Antibody substitutions at the surface of a YlxR domain protein

The target is a YlxR domain-containing protein from Chloroflexota, and the sequence used may represent a single domain. The binding site is mainly helical, with adjoining loops and the edge of a strand.

Target sequence: MMSPKHIPLRTCVQCRQVKPKRELVRVVRSPQGTVEVDERGKAAGRGAYLCRNRVCWERALAGDRLGHALEIKISATDRERLAEYSCRFPAVEQEPADREKGERAAALAES

The binder is an antibody Fv with a heavy chain (HC) and a light chain (LC), each numbered sequentially.

Starting design: VH: EVQLVESGGGLVQPGGSLRLSCAASGFKFDDYSMNWVRQAPGKGLEWVSYIHWTGAFSYYADSVKGRFTISRDNAKNSLYLQMNSLRAEDTAVYYCARGERLEELLLGGKPFSYWGQGTLVTVSS VL: DIVMTQSPLSLPVTPGEPASISCRSSQSLLLSNGYSYLDWYLQKPGQSPQLLIYLASNRASGVPDRFSGSGSGTDFTLKISRVEAEDVGVYYCMQSIQDYTFGQGTRLEIK

Computed backbone of the complex, before any changes:
Amino acid sequence: MMSPKHIPLRTCVQCRQVKPKRELVRVVRSPQGTVEVDERGKAAGRGAYLCRNRVCWERALAGDRLGHALEIKISATDRERLAEYSCRFPAVEQEPADREKGERAAALAES
Amino acid sequence: EVQLVESGGGLVQPGGSLRLSCAASGFKFDDYSMNWVRQAPGKGLEWVSYIHWTGAFSYYADSVKGRFTISRDNAKNSLYLQMNSLRAEDTAVYYCARGERLEELLLGGKPFSYWGQGTLVTVSS
Amino acid sequence: DIVMTQSPLSLPVTPGEPASISCRSSQSLLLSNGYSYLDWYLQKPGQSPQLLIYLASNRASGVPDRFSGSGSGTDFTLKISRVEAEDVGVYYCMQSIQDYTFGQGTRLEIK
């Protein structure tokens, strides 16, 4: 019989589903007012979580929920950085061309 | 070779409307974010608007928000700027500019490595 | 809002001599990824702007090695080791850490 495992849970700011923390990405408002991905979960500042799927990111970047959660008006350039990061995730109803763009953008972003 | 050609500039009265176009060639248009940047006569450069390569996200300088609409048609390799409620201070040469994709690790805030020749918009009675 | 301040605004230079242009931002342009989001452009008389330097110090393709950029955070410098007649025009710095803001420009003239 396997022992129970402790799984930290967080809520996606966009779709509001509760998921294991590792299935989410933390986005943080830095002390300088930039909005950045916090891959290690350790960055200082106010944070919010998004699912590892492109639909949640696209909706978050088009709408107000992420900015409201971070208590900041997110700049166009921060939105561009976040949008490019999100290309690494598949869409829920992904077209083959979108997957190819996401894989290319993710490879660029991981360097 | 990368080319960006703006068109649609002209003389228009205050309160009027004008639609600018930018025809792109020599690169895969739907891989790149696009921008409009303007320059009033004898003045410096001012960023106007951004559009994501999918067309899903658009952002505007405060000076034009609510009056200007950026759009793109990736099937036609074309970028557009619809300008409504024009004011004298909108008089400028308008450039389309391509946000450069850098292969390294850069996310967002890209340099504008290719610019069109510009199209002049004059807003005057 | 980030303010970009260039100095000098007018720079007369004798051909063959060095030139130096300063750009200062009201806030740090250094992002957590280690890059400073500062670019330099040249607009020659009657022409569109052209990119010279990106990310503070990287020369764009085709830019002669007499152009160099330096600086980090808030203070940046563009240097031309030996000014040539073709270098005449207006030089702009631009920040892209929060939206896009250009400096006022520095007019470089031969004399």
């Amino acid at each position: 019989m396997m022992s129970p495992k402790h799984i930290p849970l967080r809520t996606c700011v966009q779709c509001r589903q509760v998921k294991p923390k590792r299935e989410l990405v933390r986005v943080v408002r830095s002390p300088q007012g930039t909005v950045e991905v916090d891959e290690r979960g350790k960055a200082a500042g106010r944070g919010a979580y998004l699912c590892r799927n492109r639909v949640c990111w696209e909706r978050a970047l088009a709408g107000d929920r992420l900015g409201h959660a971070l208590e900041i008006k997110i700049s166009a350039t921060d939105r561009e950085r976040l949008a490019e990061y999100s290309c690494r995730f598949p869409a829920v109803e992904q077209e083959p061309a979108d997957r190819e763009k996401g894989e290319r953008a993710a490879a660029l972003a991981e360097s | 070779e990368v080319q960006l050609v703006e068109s649609g500039g002209g003389l228009v009265q205050p309160g009027g409307s004008l639609r600018l176009s930018c025809a792109a060639s020599g690169f895969k248009f739907d891989d790149y974010s696009m921008n409009w940047v303007r320059q009033a006569p004898g003045k410096g450069l001012e960023w106007v608007s951004y559009i994501h390569w999918t067309g899903a996200f658009s952002y505007y300088a405060d000076s034009v928000k609510g009056r200007f609409t950026i759009s793109r048609d990736n099937a036609k390799n074309s970028l557009y700027l619809q300008m409504n409620s024009l004011r004298a201070e909108d008089t400028a040469v308008y450039y389309c500019a391509r946000g450069e994709r850098l292969e390294e690790l850069l996310l967002g805030g890209k340099p504008f490595s290719y610019w069109g020749q510009g199209t002049l918009v004059t807003v005057s009675s | 809002d980030i303010v970009m301040t260039q100095s000098p605004l007018s720079l007369p230079v004798t051909p063959g001599e060095p030139a130096s242009i300063s750009c200062r931002s009201s806030q740090s342009l250094l992002l957590s990824n280690g890059y400073s989001y500062l670019d330099w452009y040249l607009q020659k008389p009657g022409q569109s702007p052209q990119l010279l330097i990106y990310l503070a110090s990287n020369r764009a393709s085709g830019v002669p090695d007499r152009f160099s950029g330096s600086g980090s955070g808030t203070d940046f410098t563009l240097k031309i080791s030996r000014v040539e007649a073709e270098d005449v025009g207006v030089y702009y710095c631009m920040q892209s850490i929060q939206d896009y803001t250009f400096g006022q420009g520095t007019r470089l003239e031969i004399k």

Initially, HC CDR-H2 lies against target L61, A62 and A83, while CDR-H3 reaches target E80 and E84. LC CDR-L1 meets target E36, and CDR-L3 runs along target S75 to R81. Every structure and binding outcome described here is predicted by computation, and none is measured. Each variant is built on, and compared with, the best design so far.

The predicted binding call for LC S32V/Y37K is a large loss. In CDR-L1, LC S32 hydrogen bonds to target E36, and LC Y37 grazes target R81. Valine lacks the hydroxyl, and lysine may place a positive charge near the arginine. Either could be responsible, and the variant yields no reliable model of the complex.

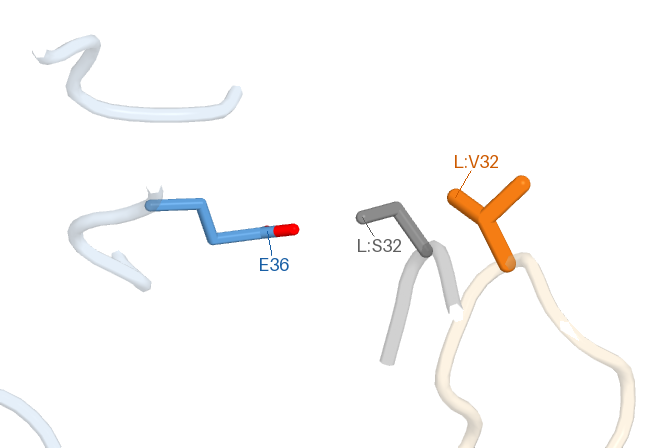
LC S32V beside target E36, with the old side chain in gray, the new one in orange and target residues in blue. The close-ups each come from a single predicted structure, whose polar contacts are dashed; the text goes by what most predictions agree on, which may be fewer bonds.

HC K28H/L105S is predicted to be unfavorable. Neither HC K28 in CDR-H1 nor HC L105 in CDR-H3 holds a steady contact with the target, and the variant's placement is uncertain, so the contacts leave this loss unexplained.

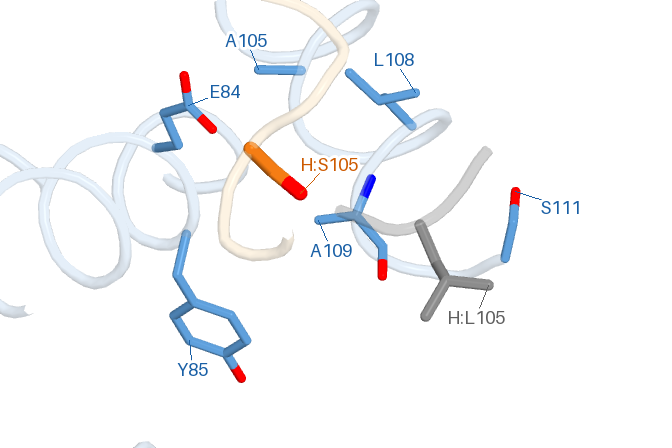
HC L105S with nearby target residues, including E84, Y85 and L108.

After HC L102M/L107W, the binder is expected to bind much more loosely. Both positions lie in CDR-H3, where HC L102 has no stable target contact and HC L107 brushes target R81 and E84. Tryptophan may be too bulky here, but no dependable pose emerges, and the methionine could also contribute.

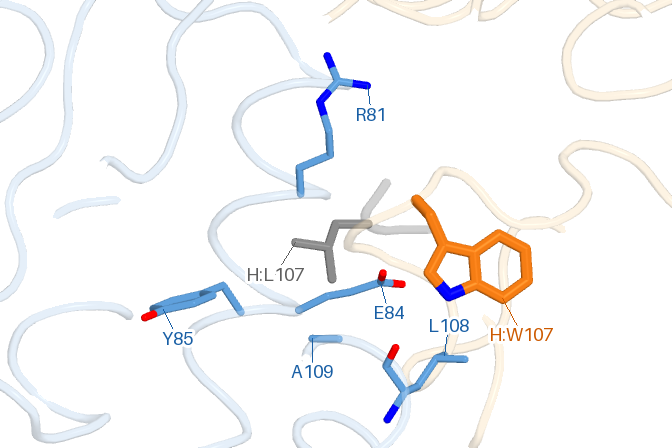
HC L107W near target R81, E84 and Y85.

As a result of HC G108T, predicted affinity is lost. The backbone of this CDR-H3 glycine hydrogen bonds to target E84, whereas the threonine variant cannot be placed with confidence. A branched side chain probably crowds the helix or restricts a backbone conformation that glycine permits.

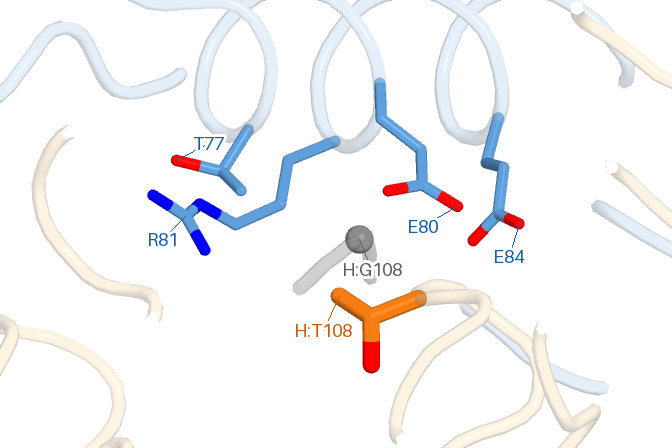
HC G108T beside target E80, R81 and E84.

For HC E103R, the computed call is a gain. The original CDR-H3 glutamate only grazes target S111, and the arginine lightly touches target E84. No salt bridge appears, but reversing the charge plausibly suits a helix bearing target E80 and E84. This variant becomes the best design so far.

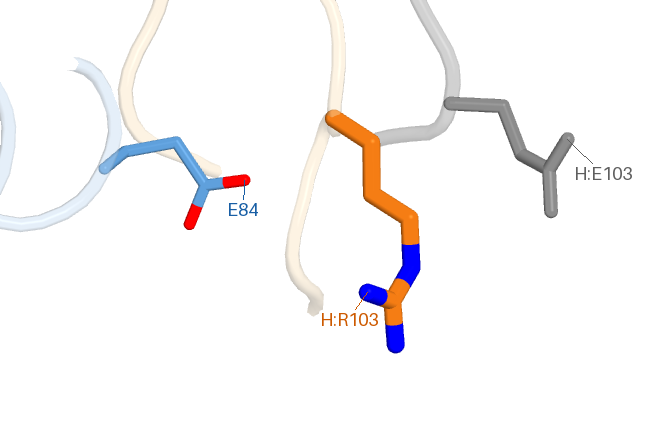
HC E103R beside target E84.

LC D99G is strongly unfavorable in the prediction. This CDR-L3 aspartate rests against target S75, hydrogen bonds to the backbone of target A76, and uses its own backbone to bond to target T77. A carboxylate is well suited to the exposed amides at the start of a helix. Glycine removes it and may loosen the loop, which would explain why no credible pose remains.

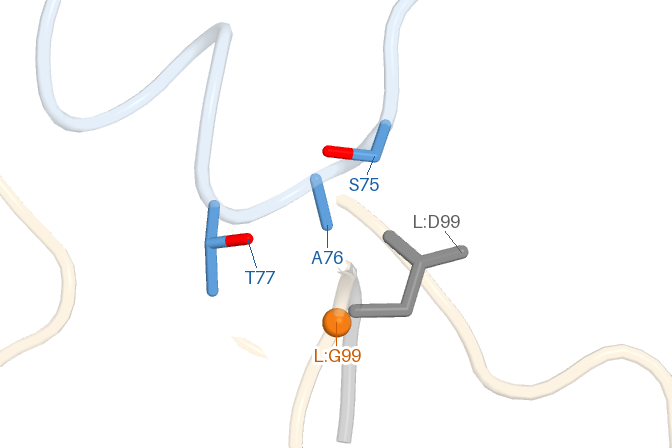
LC D99G beside target S75, A76 and T77.

With HC L105V and LC D99G together, the binder is expected to bind far more loosely. HC L105 now lies against target Y85, a contact that the shorter valine might weaken, but the complex is again poorly defined. Since removing the aspartate alone produces a large predicted loss, little can be inferred about the valine.

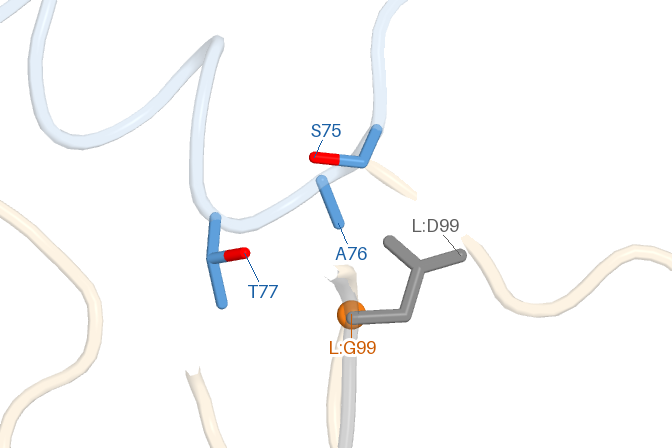
LC D99G with target residues S75 to T77.

As a result of LC Q98K, predicted affinity is essentially neither gained nor lost. The CDR-L3 glutamine hydrogen bonds to the backbone of target G33. Lysine gives up that bond but retains the main-chain bond to target T77, suggesting that the backbone matters more than the side chain here. The substitution is not carried forward.

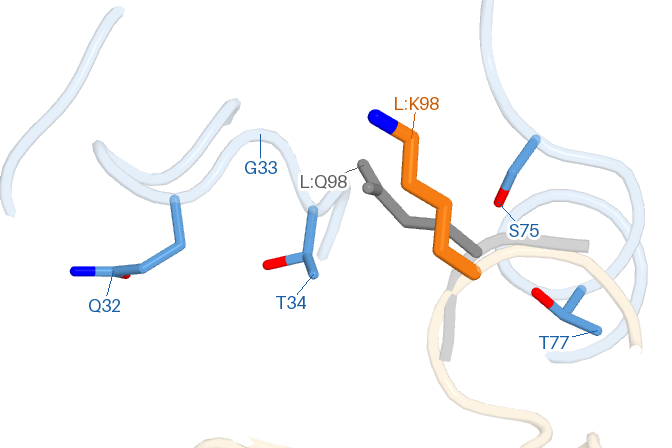
LC Q98K near target G33, T34 and T77.

The modelled call for HC H52F with LC Q27L is a gain. In CDR-H2, HC H52 only skims target A83, whereas phenylalanine packs against target L61 and R79. LC Q27 in CDR-L1 grazes target Q32, and leucine makes no lasting contact. Nearby, HC W53 gains target A83 and HC F57 gains target G63, while HC Y59 leaves target R79. Target K73 loses both a salt bridge with HC D62 and a potentially repulsive approach by HC K65. Better hydrophobic packing is a plausible explanation, although neither substitution is tested alone. Both enter the best design so far.

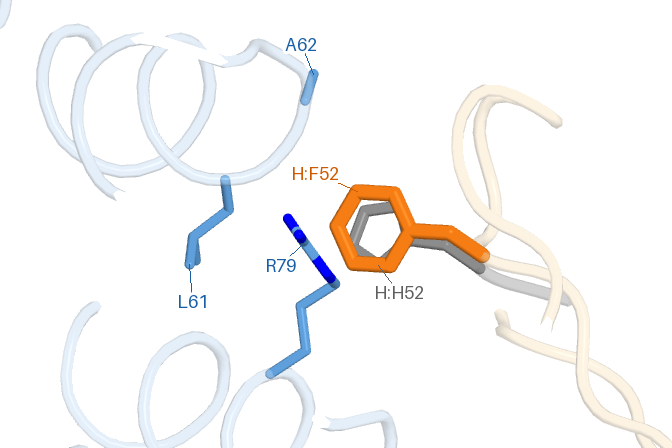
HC H52F beside target L61, A62 and R79.

HC S33R/G108A is computed to be highly unfavorable. HC S33 in CDR-H1 hydrogen bonds to target E80, while HC G108 now only brushes target E84. Arginine complements glutamate in charge but may not fit the space of a serine, and alanine may disturb CDR-H3 as threonine seems to. The variant has no trustworthy pose, and the two effects cannot be separated.

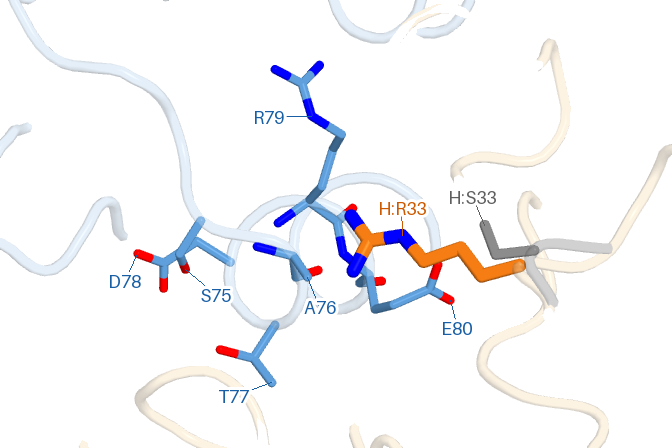
HC S33R near the target segment from S75 to E80.

After HC R103V with LC L31Y, modelled binding is much looser. HC R103, which by now packs against target C87, gives way to an uncharged valine that merely grazes target E84. In CDR-L1, tyrosine preserves the contacts of LC L31 with target E36 and R81 and adds target T34, which LC I97 also reaches. However, LC S32 loses its backbone bond to target E36, and HC F52 leaves target L61. Loss of the positive charge, displacement by the larger ring, or both could account for the result.

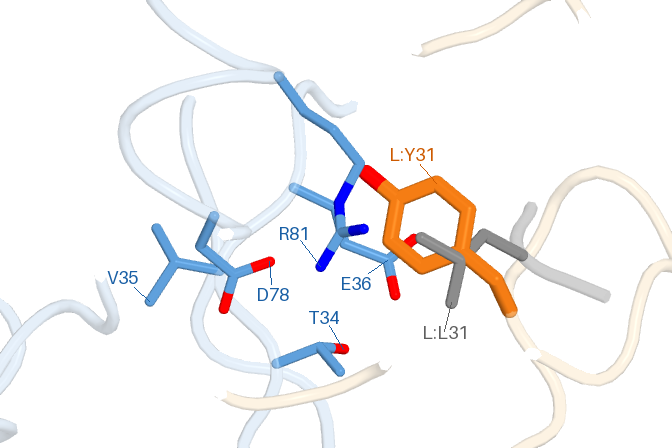
LC L31Y among target T34, E36 and R81.

Predicted affinity falls as a result of HC F57L with LC S32N. HC F57 in CDR-H2 covers target A62, G63 and R79, whereas leucine makes only glancing contact with target L61 and A83. The LC asparagine keeps both bonds to target E36, packs against it and adds a bond to the backbone of target V37. HC Y59 also regains target R79, and LC Q98 bonds to target T77. The lost aromatic packing may outweigh these additions, though neither substitution is isolated.

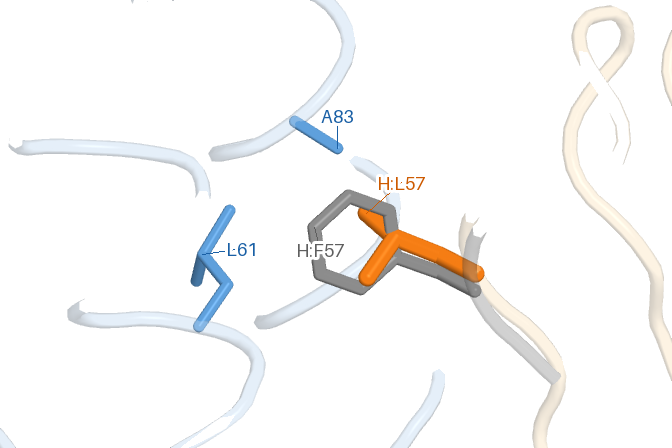
HC F57L beside target L61 and A83.

The predicted call for HC Y50R/G108K is a large loss. HC Y50 in CDR-H2 lies against target A76 and E80 and hydrogen bonds to the latter, while HC G108 sits at the edge of target E84. No reliable pose is obtained despite two new positive charges near these glutamates. Charge complementarity apparently cannot compensate for replacing the ring, the glycine or both.

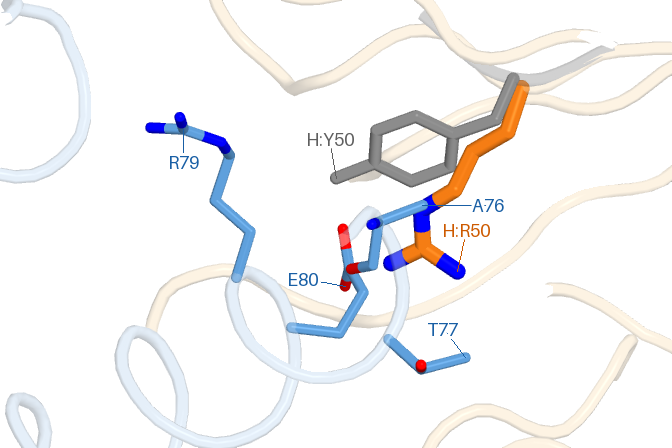
HC Y50R near target A76, R79 and E80.

HC Y50H has little or no predicted effect. Histidine reproduces the packing against target A76 and E80 and the hydrogen bond to E80, suggesting that either polar ring can serve. The pose nevertheless shifts: HC E100 presses against the like-charged target E80, HC F52 leaves target L61, and HC Y59 leaves target I74. Tyrosine is retained.

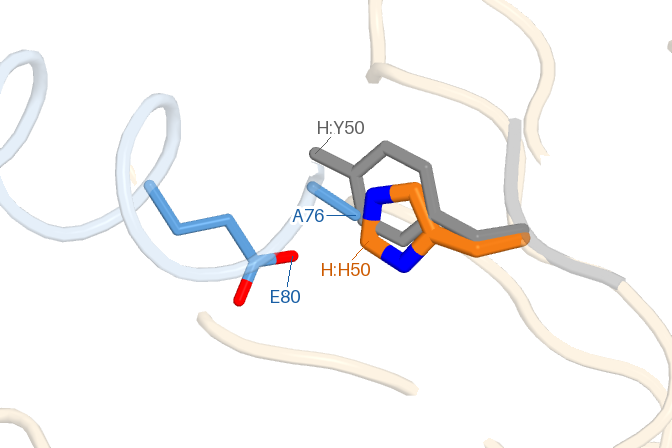
HC Y50H beside target A76 and E80.

After LC Y37W/I97T, the binder is expected to bind much more weakly. LC Y37 now packs against target R81, and the backbone of LC I97 in CDR-L3 bonds to target T77 and R81. Threonine could in principle keep those bonds, but it may support the loop less well, and tryptophan may crowd the arginine. The variant's pose is too uncertain to distinguish these possibilities.

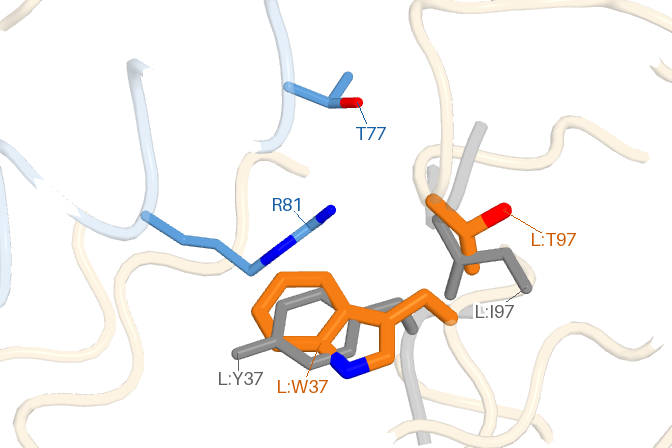
LC I97T and Y37W beside target T77 and R81.

As a result of HC F52L/L107P, predicted affinity is gained. Leucine at HC 52 keeps the contact with target R79 and exchanges target L61 for A62, while HC W53 takes up target L61 and HC Y59 returns to target R79. Proline at HC 107 grazes target E84, as leucine did. The smaller side chain may let CDR-H2 settle more closely, and proline may stiffen CDR-H3, but their contributions are not separated. Both are carried forward.

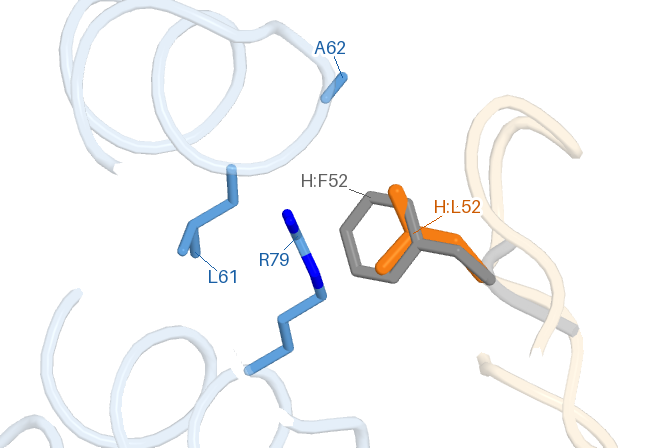
HC F52L beside target L61, A62 and R79.

This last variant is the best design overall, differing from the start by HC H52L/E103R/L107P and LC Q27L. It is predicted to bind far better than the starting design, with moderate confidence in the modelled interface.

Final design: VH: EVQLVESGGGLVQPGGSLRLSCAASGFKFDDYSMNWVRQAPGKGLEWVSYILWTGAFSYYADSVKGRFTISRDNAKNSLYLQMNSLRAEDTAVYYCARGERLRELLPGGKPFSYWGQGTLVTVSS VL: DIVMTQSPLSLPVTPGEPASISCRSSLSLLLSNGYSYLDWYLQKPGQSPQLLIYLASNRASGVPDRFSGSGSGTDFTLKISRVEAEDVGVYYCMQSIQDYTFGQGTRLEIK

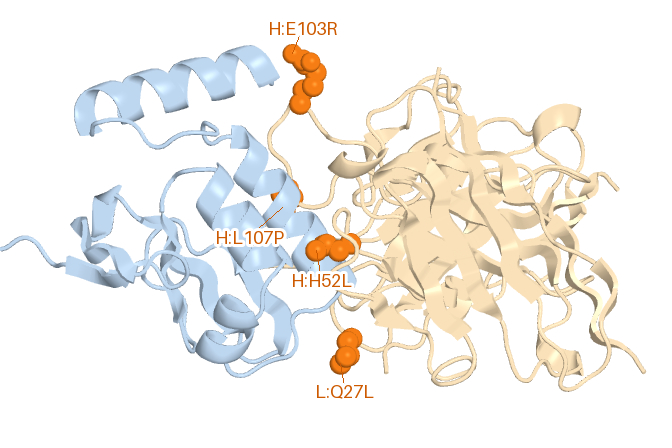
The final complex, with the target in pale blue, the binder in pale orange and side chains that differ from the start as orange spheres.

Taken together, the predictions favor a binder that grips the target helix from A76 to E84 while covering the patch at L61 and A62. At the start of the helix, they favor aspartate at LC 99, supported by backbone bonds from LC 97 and LC 99 to target T77 and from LC 96 and LC 97 to target R81. Target E80 is met by a small hydroxyl at HC 33 and a polar ring, tyrosine or histidine, at HC 50. Target E36 is met by a hydrogen-bonding side chain at LC 32, and target R81 by leucine at LC 31 and tyrosine at LC 37. Around target L61, A62, R79 and A83, the favored surface is hydrophobic, with leucine at HC 52 and aromatic rings at HC 53, 57 and 59, although the evidence here comes from paired substitutions. Near target E84, arginine is preferred to glutamate at HC 103.

The predictions argue against removing the aspartate at LC 99 or replacing the glycine at HC 108. Less directly, they discourage tryptophan at HC 107 or LC 37, a smaller side chain at HC 57, and long basic residues at HC 33 or HC 50, even though an acidic target residue lies within reach.